# Side-chain substitutions in a minibinder against a DUF6922 protein

The target was a DUF6922 domain-containing protein from the Parcubacteria group.

Target sequence: MKQGDSNNPIEPIEFRPALFWDVDPKTIDPEKNARYIIERILDFGNDYEIRWVWKFYSRDLISDVVGKSRGLFPRTKVFWNLLLANK

Starting binder sequence: SNLSRAEQIEILKKAFAKYMSDLEELIYDFANYAEEPDFSSIRKLSDLVQYMEEQIEAGDKMDIKYSKSLISRASKLVTKIRKSPEYIEIKKNN

The two are predicted to dock like this:
Amino acid sequence: MKQGDSNNPIEPIEFRPALFWDVDPKTIDPEKNARYIIERILDFGNDYEIRWVWKFYSRDLISDVVGKSRGLFPRTKVFWNLLLANK
Amino acid sequence: SNLSRAEQIEILKKAFAKYMSDLEELIYDFANYAEEPDFSSIRKLSDLVQYMEEQIEAGDKMDIKYSKSLISRASKLVTKIRKSPEYIEIKKNN
Repeated sequence: MKQGDSNNPIEPIEFRPALFWDVDPKTIDPEKNARYIIERILDFGNDYEIRWVWKFYSRDLISDVVGKSRGLFPRTKVFWNLLLANK
Repeated sequence: SNLSRAEQIEILKKAFAKYMSDLEELIYDFANYAEEPDFSSIRKLSDLVQYMEEQIEAGDKMDIKYSKSLISRASKLVTKIRKSPEYIEIKKNN
């Protein structure tokens, strides 16, 4: 399954109920629910999930979510702003 | 030896500056060159650096014992990251 980058195969990710506690995980669509997924994984995800986000979504989208989110922890924002500000 | 509180604080601030610089270097390398960035480890280091910044802001009220513990934890973590196969590969190619 390829998502985000047509030439980079990305393994399917399971949306864990513990991570997405307020919805039925089977209803989560990586494209339609991108911002929700990014917010939850950046705050609460494990390395596998964070690496999946890093590969699946564009840096521009991740940066926009980090900049506009009211739900992300302040320390998450600090870290991701540092990470995304580098070339 | 018996350093004054002010002298201890200045030494700790210098050590904090080193780990802030280490974090910047590691973030740059992982963001630009890593295929599989170790987000967990560099996030933990980022959190430690943020705690160090809070201690710097405390000025004369810096908690010396706590600040030493931050340095110890950051030192071990930086060593772990720099010895990791992923980071070694980045440095070999740059």

Every structure and effect described here came from computational prediction, and none was confirmed by experiment.

## Serine 40 to alanine and glutamine 50 to valine

The first variant changed the binder's serine 40 to alanine and glutamine 50 to valine, and it outperformed the starting design in silico. Both positions lay in the second helix. Ser40 had made a backbone hydrogen bond to target Asp47, while Gln50 had rested against target Arg75 and Val78. Ala40 kept no lasting contact, and Val50 only grazed Val78.

Those local losses did not explain the gain, although binder Glu24 and Tyr28 found new packing elsewhere. Neither substitution could be credited alone, and both were carried into the current lead.

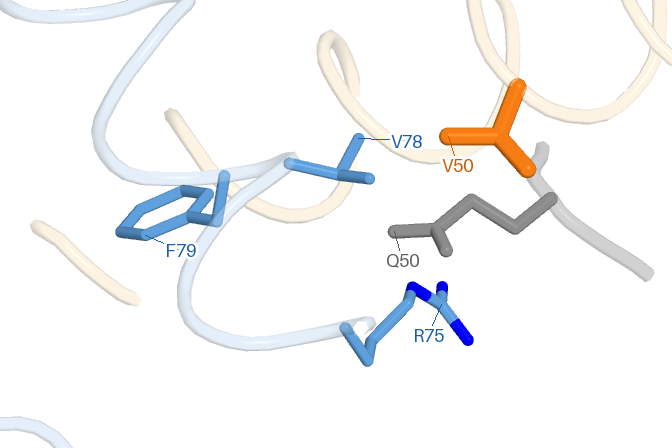
Glutamine 50 to valine beside target Arg75, Val78 and Phe79, with the old side chain gray, the new one orange and target residues blue. Dashes in these pictures mark polar contacts in a single prediction; only those that persist from model to model count as bonds in the text.

## Isoleucine 27 to phenylalanine

Changing isoleucine 27 to phenylalanine, in the binder's first helix, was predicted to destabilize the complex severely. Ile27 had nestled against target Leu82 and Leu83, but with phenylalanine the binder could not be placed reliably. That hydrophobic patch probably had too little room for a rigid aromatic ring.

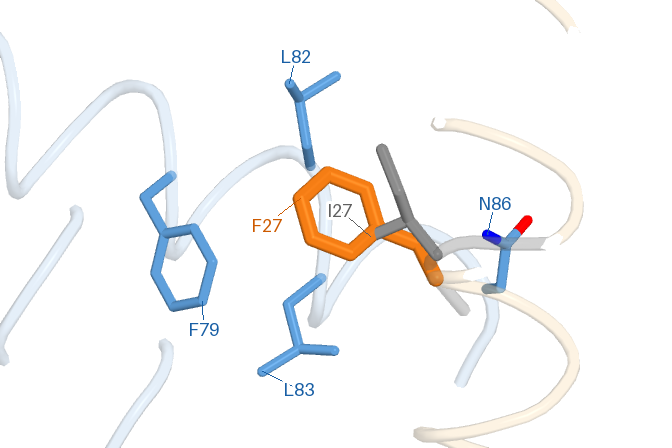
Isoleucine 27 to phenylalanine, with target Phe79, Leu82, Leu83 and Asn86.

## Asparagine 32 to methionine

The variant taking asparagine 32 to methionine underperformed the current lead in silico by a wide margin. From the first helix, Asn32 had hydrogen-bonded to target Arg59 and the backbone of target Leu83. Methionine lay against target Trp54 instead, and that nonpolar contact apparently could not make up for the amide's hydrogen bonds.

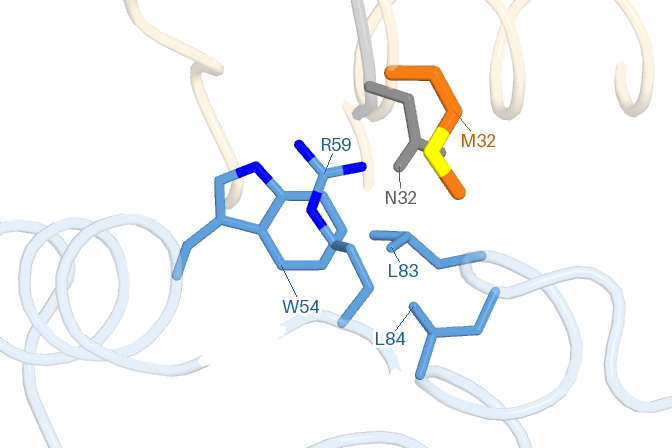
Asparagine 32 to methionine, with target Trp54, Arg59, Leu83 and Leu84.

## Tyrosine 51 to aspartate

Next came tyrosine 51 to aspartate, in the second helix, which was predicted to stabilize the complex. Tyr51 had no consistent partner in the current lead, whereas Asp51 formed a salt bridge with target Arg75. The same arginine also gained a backbone hydrogen bond with binder Asp47 and packing from binder Val50. A short acidic side chain may have helped settle it against the helix. This variant became the current lead.

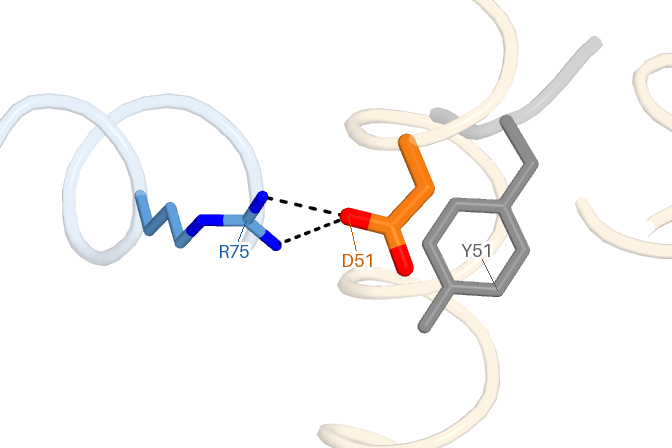
Tyrosine 51 to aspartate, beside target Arg75.

## Tyrosine 28 to alanine

Trimming tyrosine 28 to alanine left the predicted stability about the same. The ring had reached from the first helix to target Lys87, which alanine hardly brushed. That packing therefore seemed to contribute little, and the current lead kept its tyrosine.

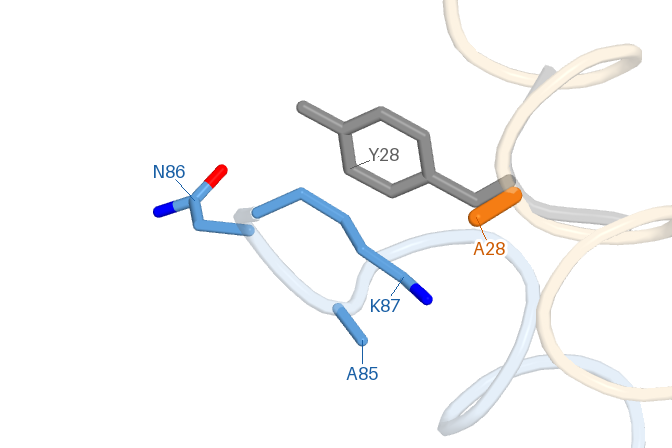
Tyrosine 28 to alanine, with target Ala85, Asn86 and Lys87.

## Aspartate 47 to asparagine

Converting the binder's aspartate 47 to asparagine gave a variant that roughly matched the current lead in silico. This second-helix position lost its salt bridge to target Arg75 but kept the backbone hydrogen bond. Its charge looked dispensable, perhaps because binder Asp51 and Glu54 already paired with that arginine. The substitution was not retained.

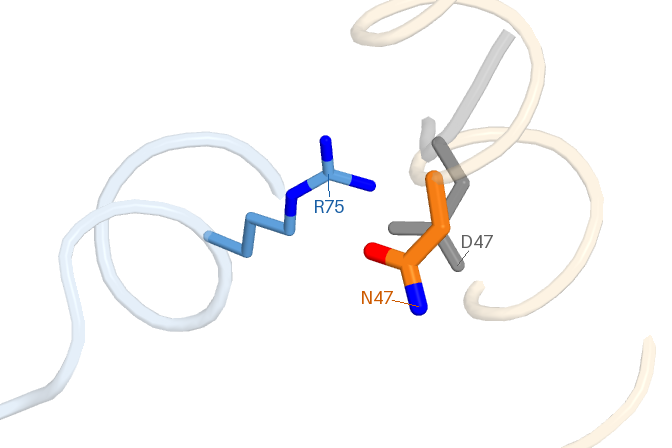
Binder aspartate 47 to asparagine, beside target Arg75.

## Glutamate 24 to phenylalanine and isoleucine 27 to tyrosine

Together, glutamate 24 to phenylalanine and isoleucine 27 to tyrosine were predicted to destabilize the complex greatly. Both first-helix positions kept their partners, with Phe24 against target Leu82 and Tyr27 against target Leu82 and Leu83, so the contacts offered little explanation. The result fitted the earlier suggestion that position 27 tolerated rings poorly, though Phe24 could have shared the blame.

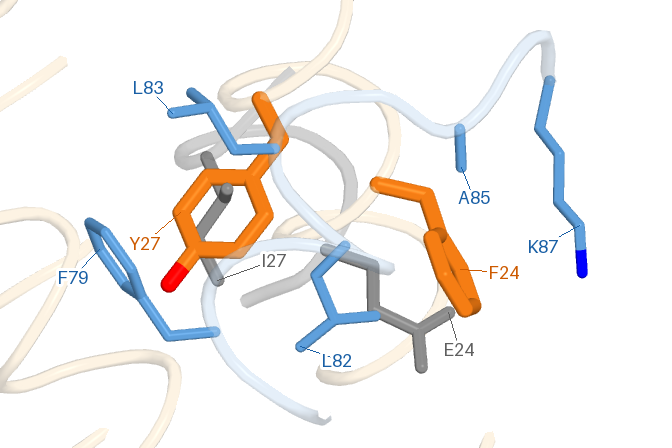
Glutamate 24 to phenylalanine and isoleucine 27 to tyrosine, with target Phe79, Leu82 and Leu83.

## Serine 46 to threonine

With serine 46 changed to threonine, the binder heavily underperformed the current lead in silico. Ser46, in the second helix, had sat against target Phe79. Threonine kept that contact and also reached target Leu82, but binder Asp47 lost its backbone hydrogen bond to target Arg75. The fit here may have been so close that even an extra methyl group disturbed it.

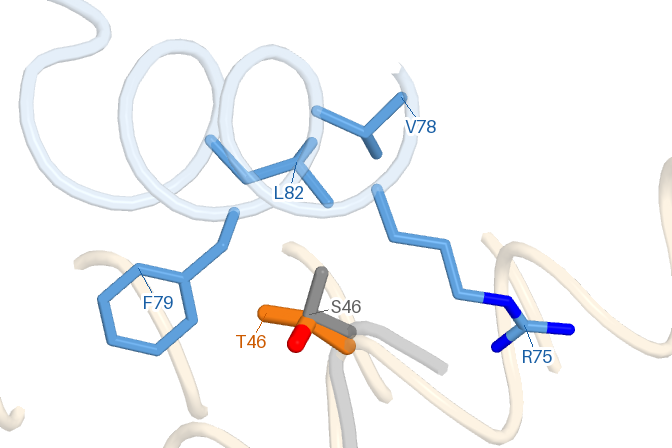
Serine 46 to threonine, with target Arg75, Val78, Phe79 and Leu82.

## Glutamate 24 to aspartate and alanine 40 to lysine

A variant combining glutamate 24 to aspartate with alanine 40 to lysine underperformed in silico. Asp24 still met target Leu82, and Lys40, like alanine, only skimmed target Asp47, forming no salt bridge despite the opposite charges. Elsewhere, binder Ile42 lost touch with target Leu83. Nothing in these contacts singled out either substitution as the cause.

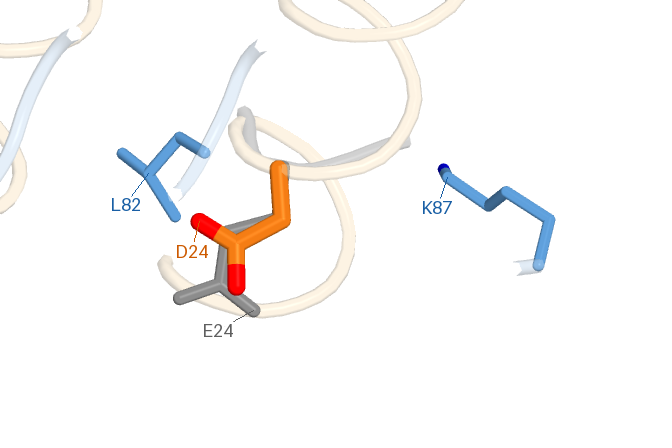
Glutamate 24 to aspartate, with target Leu82 and Lys87.

## Isoleucine 42 to phenylalanine

Taking isoleucine 42 to phenylalanine, in the second helix, was predicted to destabilize the complex. Both side chains leaned on target Phe79 and Leu83. Since the partners were unchanged, the cost presumably came from shape, with a broad, flat ring fitting less comfortably than an aliphatic chain.

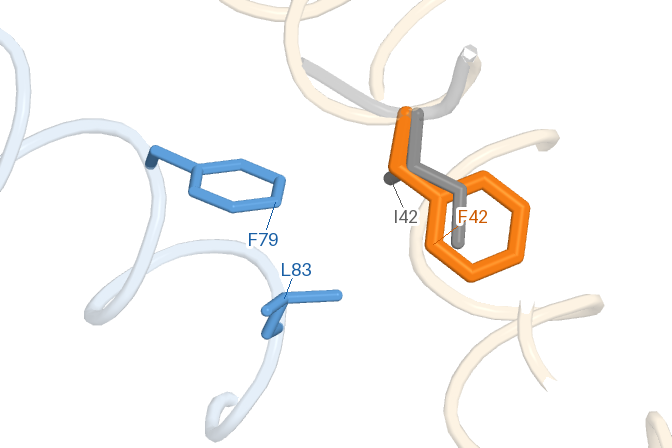
Isoleucine 42 to phenylalanine, with target Phe79 and Leu83.

## Glutamate 36 to lysine and glutamate 54 to lysine

Two charge reversals, glutamate 36 to lysine and glutamate 54 to lysine, made little difference in silico. Glu36, in the binder's loop, had formed salt bridges with target Arg51 and Lys55, and Glu54, in the second helix, with target Arg75. The lysines put positive charge near those arginines, although Lys36 did rest against Arg51.

Exposed salt bridges are often worth little, and new hydrogen bonds from binder Ala40 and Arg43 may have compensated. The current lead kept both glutamates.

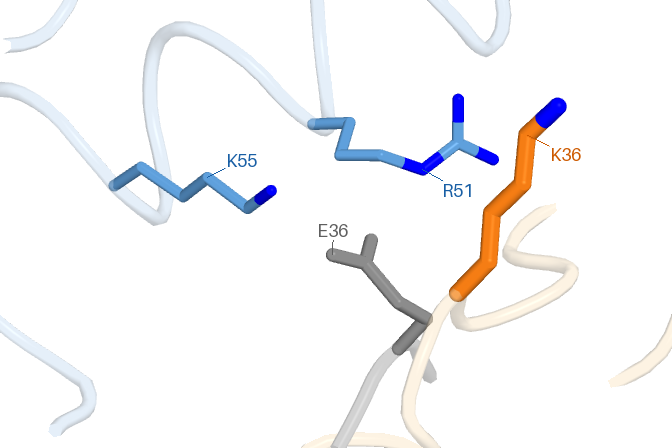
Glutamate 36 to lysine, with target Arg51 and Lys55.

## Phenylalanine 39 to serine

Switching phenylalanine 39 to serine was predicted to destabilize the complex drastically. From the second helix, Phe39 had fitted among target Ile50, Arg51, Trp54, Phe79 and Leu83. With a small polar side chain there, no dependable binding arrangement emerged, which suggested that the ring served as a hydrophobic anchor.

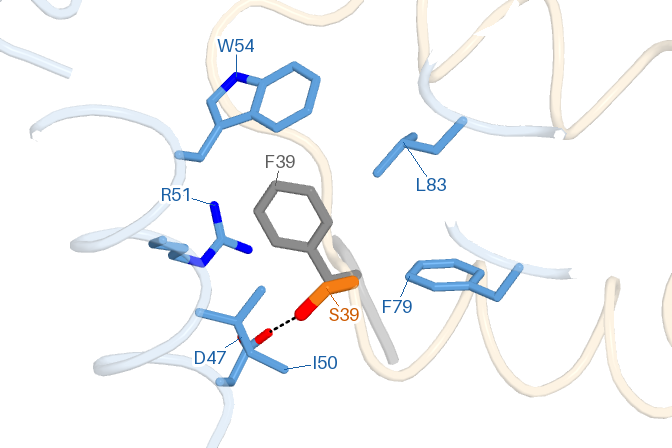
Phenylalanine 39 to serine, with target Ile50, Arg51, Trp54, Phe79 and Leu83.

## Isoleucine 42 to leucine

The variant changing isoleucine 42 to leucine outperformed the current lead in silico. Isoleucine had touched target Phe79 and Leu83, while leucine kept only Phe79. Around it, binder Ile27 gained target Phe79, binder Phe39 reached target Trp80, and binder Arg43 hydrogen-bonded to target Thr76, though some first-helix packing was lost.

Moving the side chain's branch one carbon outward may have let its neighbours seat better. This variant took over as the current lead.

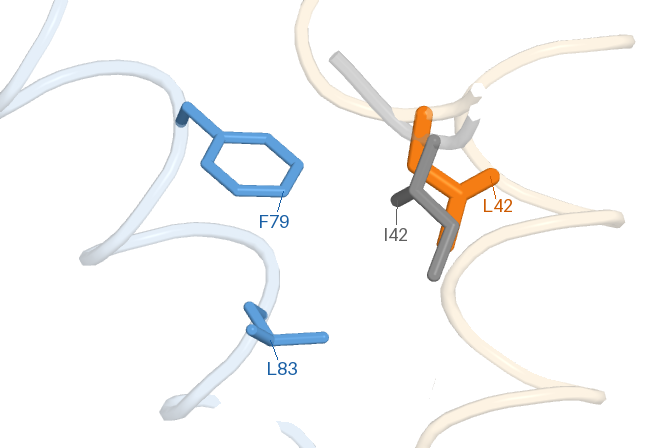
Isoleucine 42 to leucine, with target Phe79 and Leu83.

## Tyrosine 28 to histidine

Changing tyrosine 28 to histidine was essentially neutral in silico. Tyr28 now lay against target Asn86, with which histidine made only glancing contact. As with alanine, weakening this contact seemed to cost little, and tyrosine again stayed.

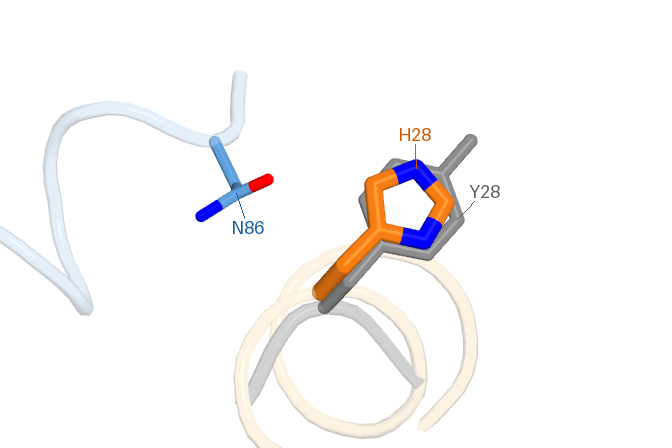
Tyrosine 28 to histidine, beside target Asn86.

## Leucine 42 to tyrosine and serine 46 to tryptophan

Pairing leucine 42 to tyrosine with serine 46 to tryptophan produced a binder that sharply underperformed in silico. Both positions still met target Phe79, and Trp46 added packing with target Val78 and Leu82 and a hydrogen bond to the backbone of target Arg75. However, binder Ile27 came away from target Leu83, and binder Val50 from target Val78.

Crowding was a plausible cause, given the earlier results with larger residues at each position, but the two effects could not be separated.

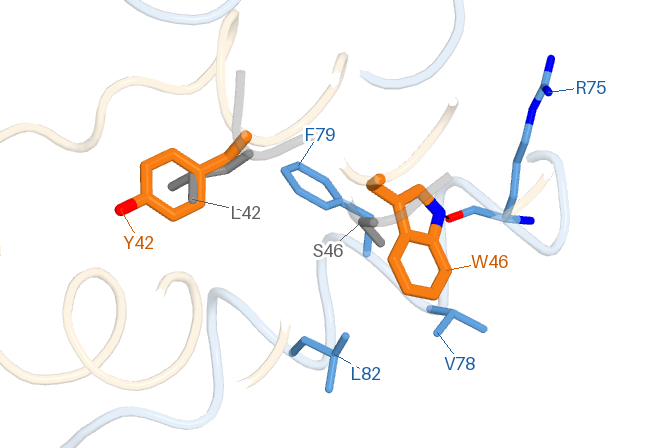
Leucine 42 to tyrosine and serine 46 to tryptophan, with target Arg75, Val78, Phe79 and Leu82.

## Phenylalanine 39 to glycine

Reducing phenylalanine 39 to glycine was predicted to destabilize the complex strongly. The ring's contacts with target Ile50, Arg51, Trp54, Trp80 and Leu83 vanished, leaving a faint touch on target Phe79. The binder shifted, and its Ile27 lost target Phe79 and Leu83. Removing the anchor apparently unsettled both helices, and glycine's flexibility may have added to the cost.

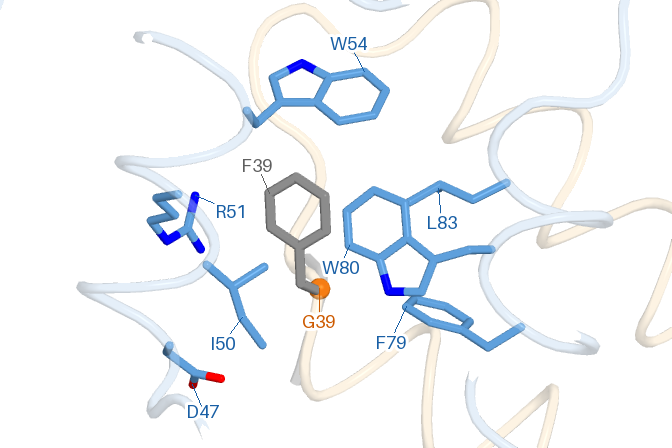
Phenylalanine 39 to glycine, with target Ile50, Arg51, Trp54, Phe79, Trp80 and Leu83.

## Glutamate 35 to tryptophan and phenylalanine 39 to leucine

The variant carrying glutamate 35 to tryptophan and phenylalanine 39 to leucine underperformed the current lead in silico. In the loop, Glu35 had made a backbone hydrogen bond to target Trp54, whereas Trp35 found no stable partner. Leu39 held on to target Ile50, Trp54 and Leu83 but missed Arg51 and Trp80. Leucine seemed a partial stand-in for the ring, although either substitution could have caused the decline.

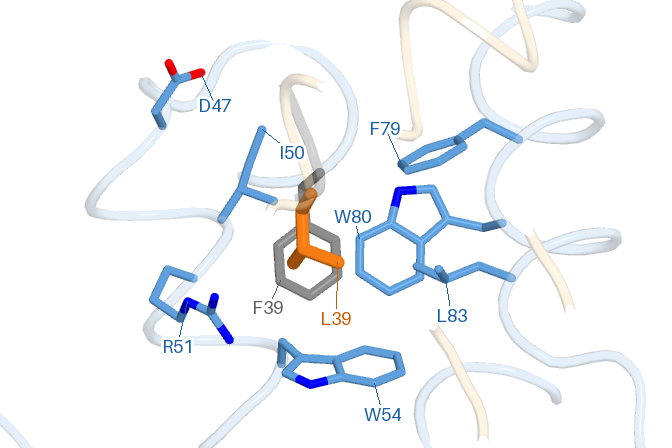
Phenylalanine 39 to leucine, with target Ile50, Arg51, Trp54, Trp80 and Leu83.

## The final design

The best design overall carried serine 40 to alanine, isoleucine 42 to leucine, glutamine 50 to valine and tyrosine 51 to aspartate. It far outperformed the starting binder in silico, and its interface was predicted with confidence.

Final binder sequence: SNLSRAEQIEILKKAFAKYMSDLEELIYDFANYAEEPDFASLRKLSDLVVDMEEQIEAGDKMDIKYSKSLISRASKLVTKIRKSPEYIEIKKNN

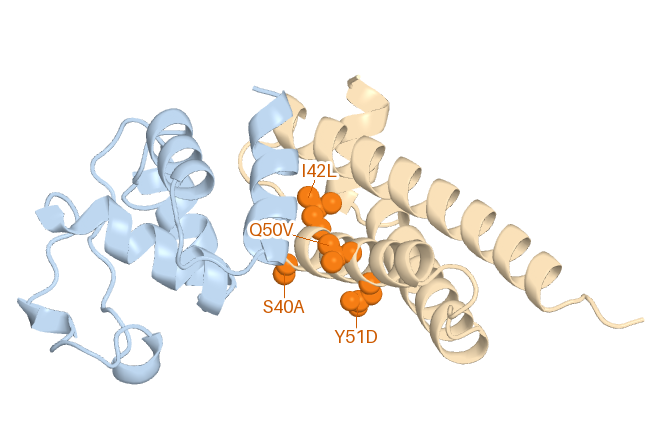
The final complex, with the target pale blue, the binder pale orange and side chains that differ from the start as orange spheres.

## What this target wanted from a binder

Above all, the predictions favored phenylalanine at binder position 39, set among target Ile50, Arg51, Trp54, Trp80 and Leu83. On the neighbouring target patch of Phe79, Leu82 and Leu83, they preferred a close fit of modest side chains: isoleucine at 27, leucine at 42 and a small serine at 46.

Around this core they favored aspartate at 51, facing target Arg75, and alanine at 40 with valine at 50, a pair whose benefit was seen only jointly. Polar asparagine was much preferred to methionine at 32, although its hydrogen bonds did not appear in the final model. Position 28 and the charge at binder position 47 mattered little, as did reversing the charges at 36 and 54 together.

The predictions argued against shrinking Phe39, enlarging Ser46 or placing aromatic rings at 27 or 42, even where the new side chain touched as much of the target as before, or more.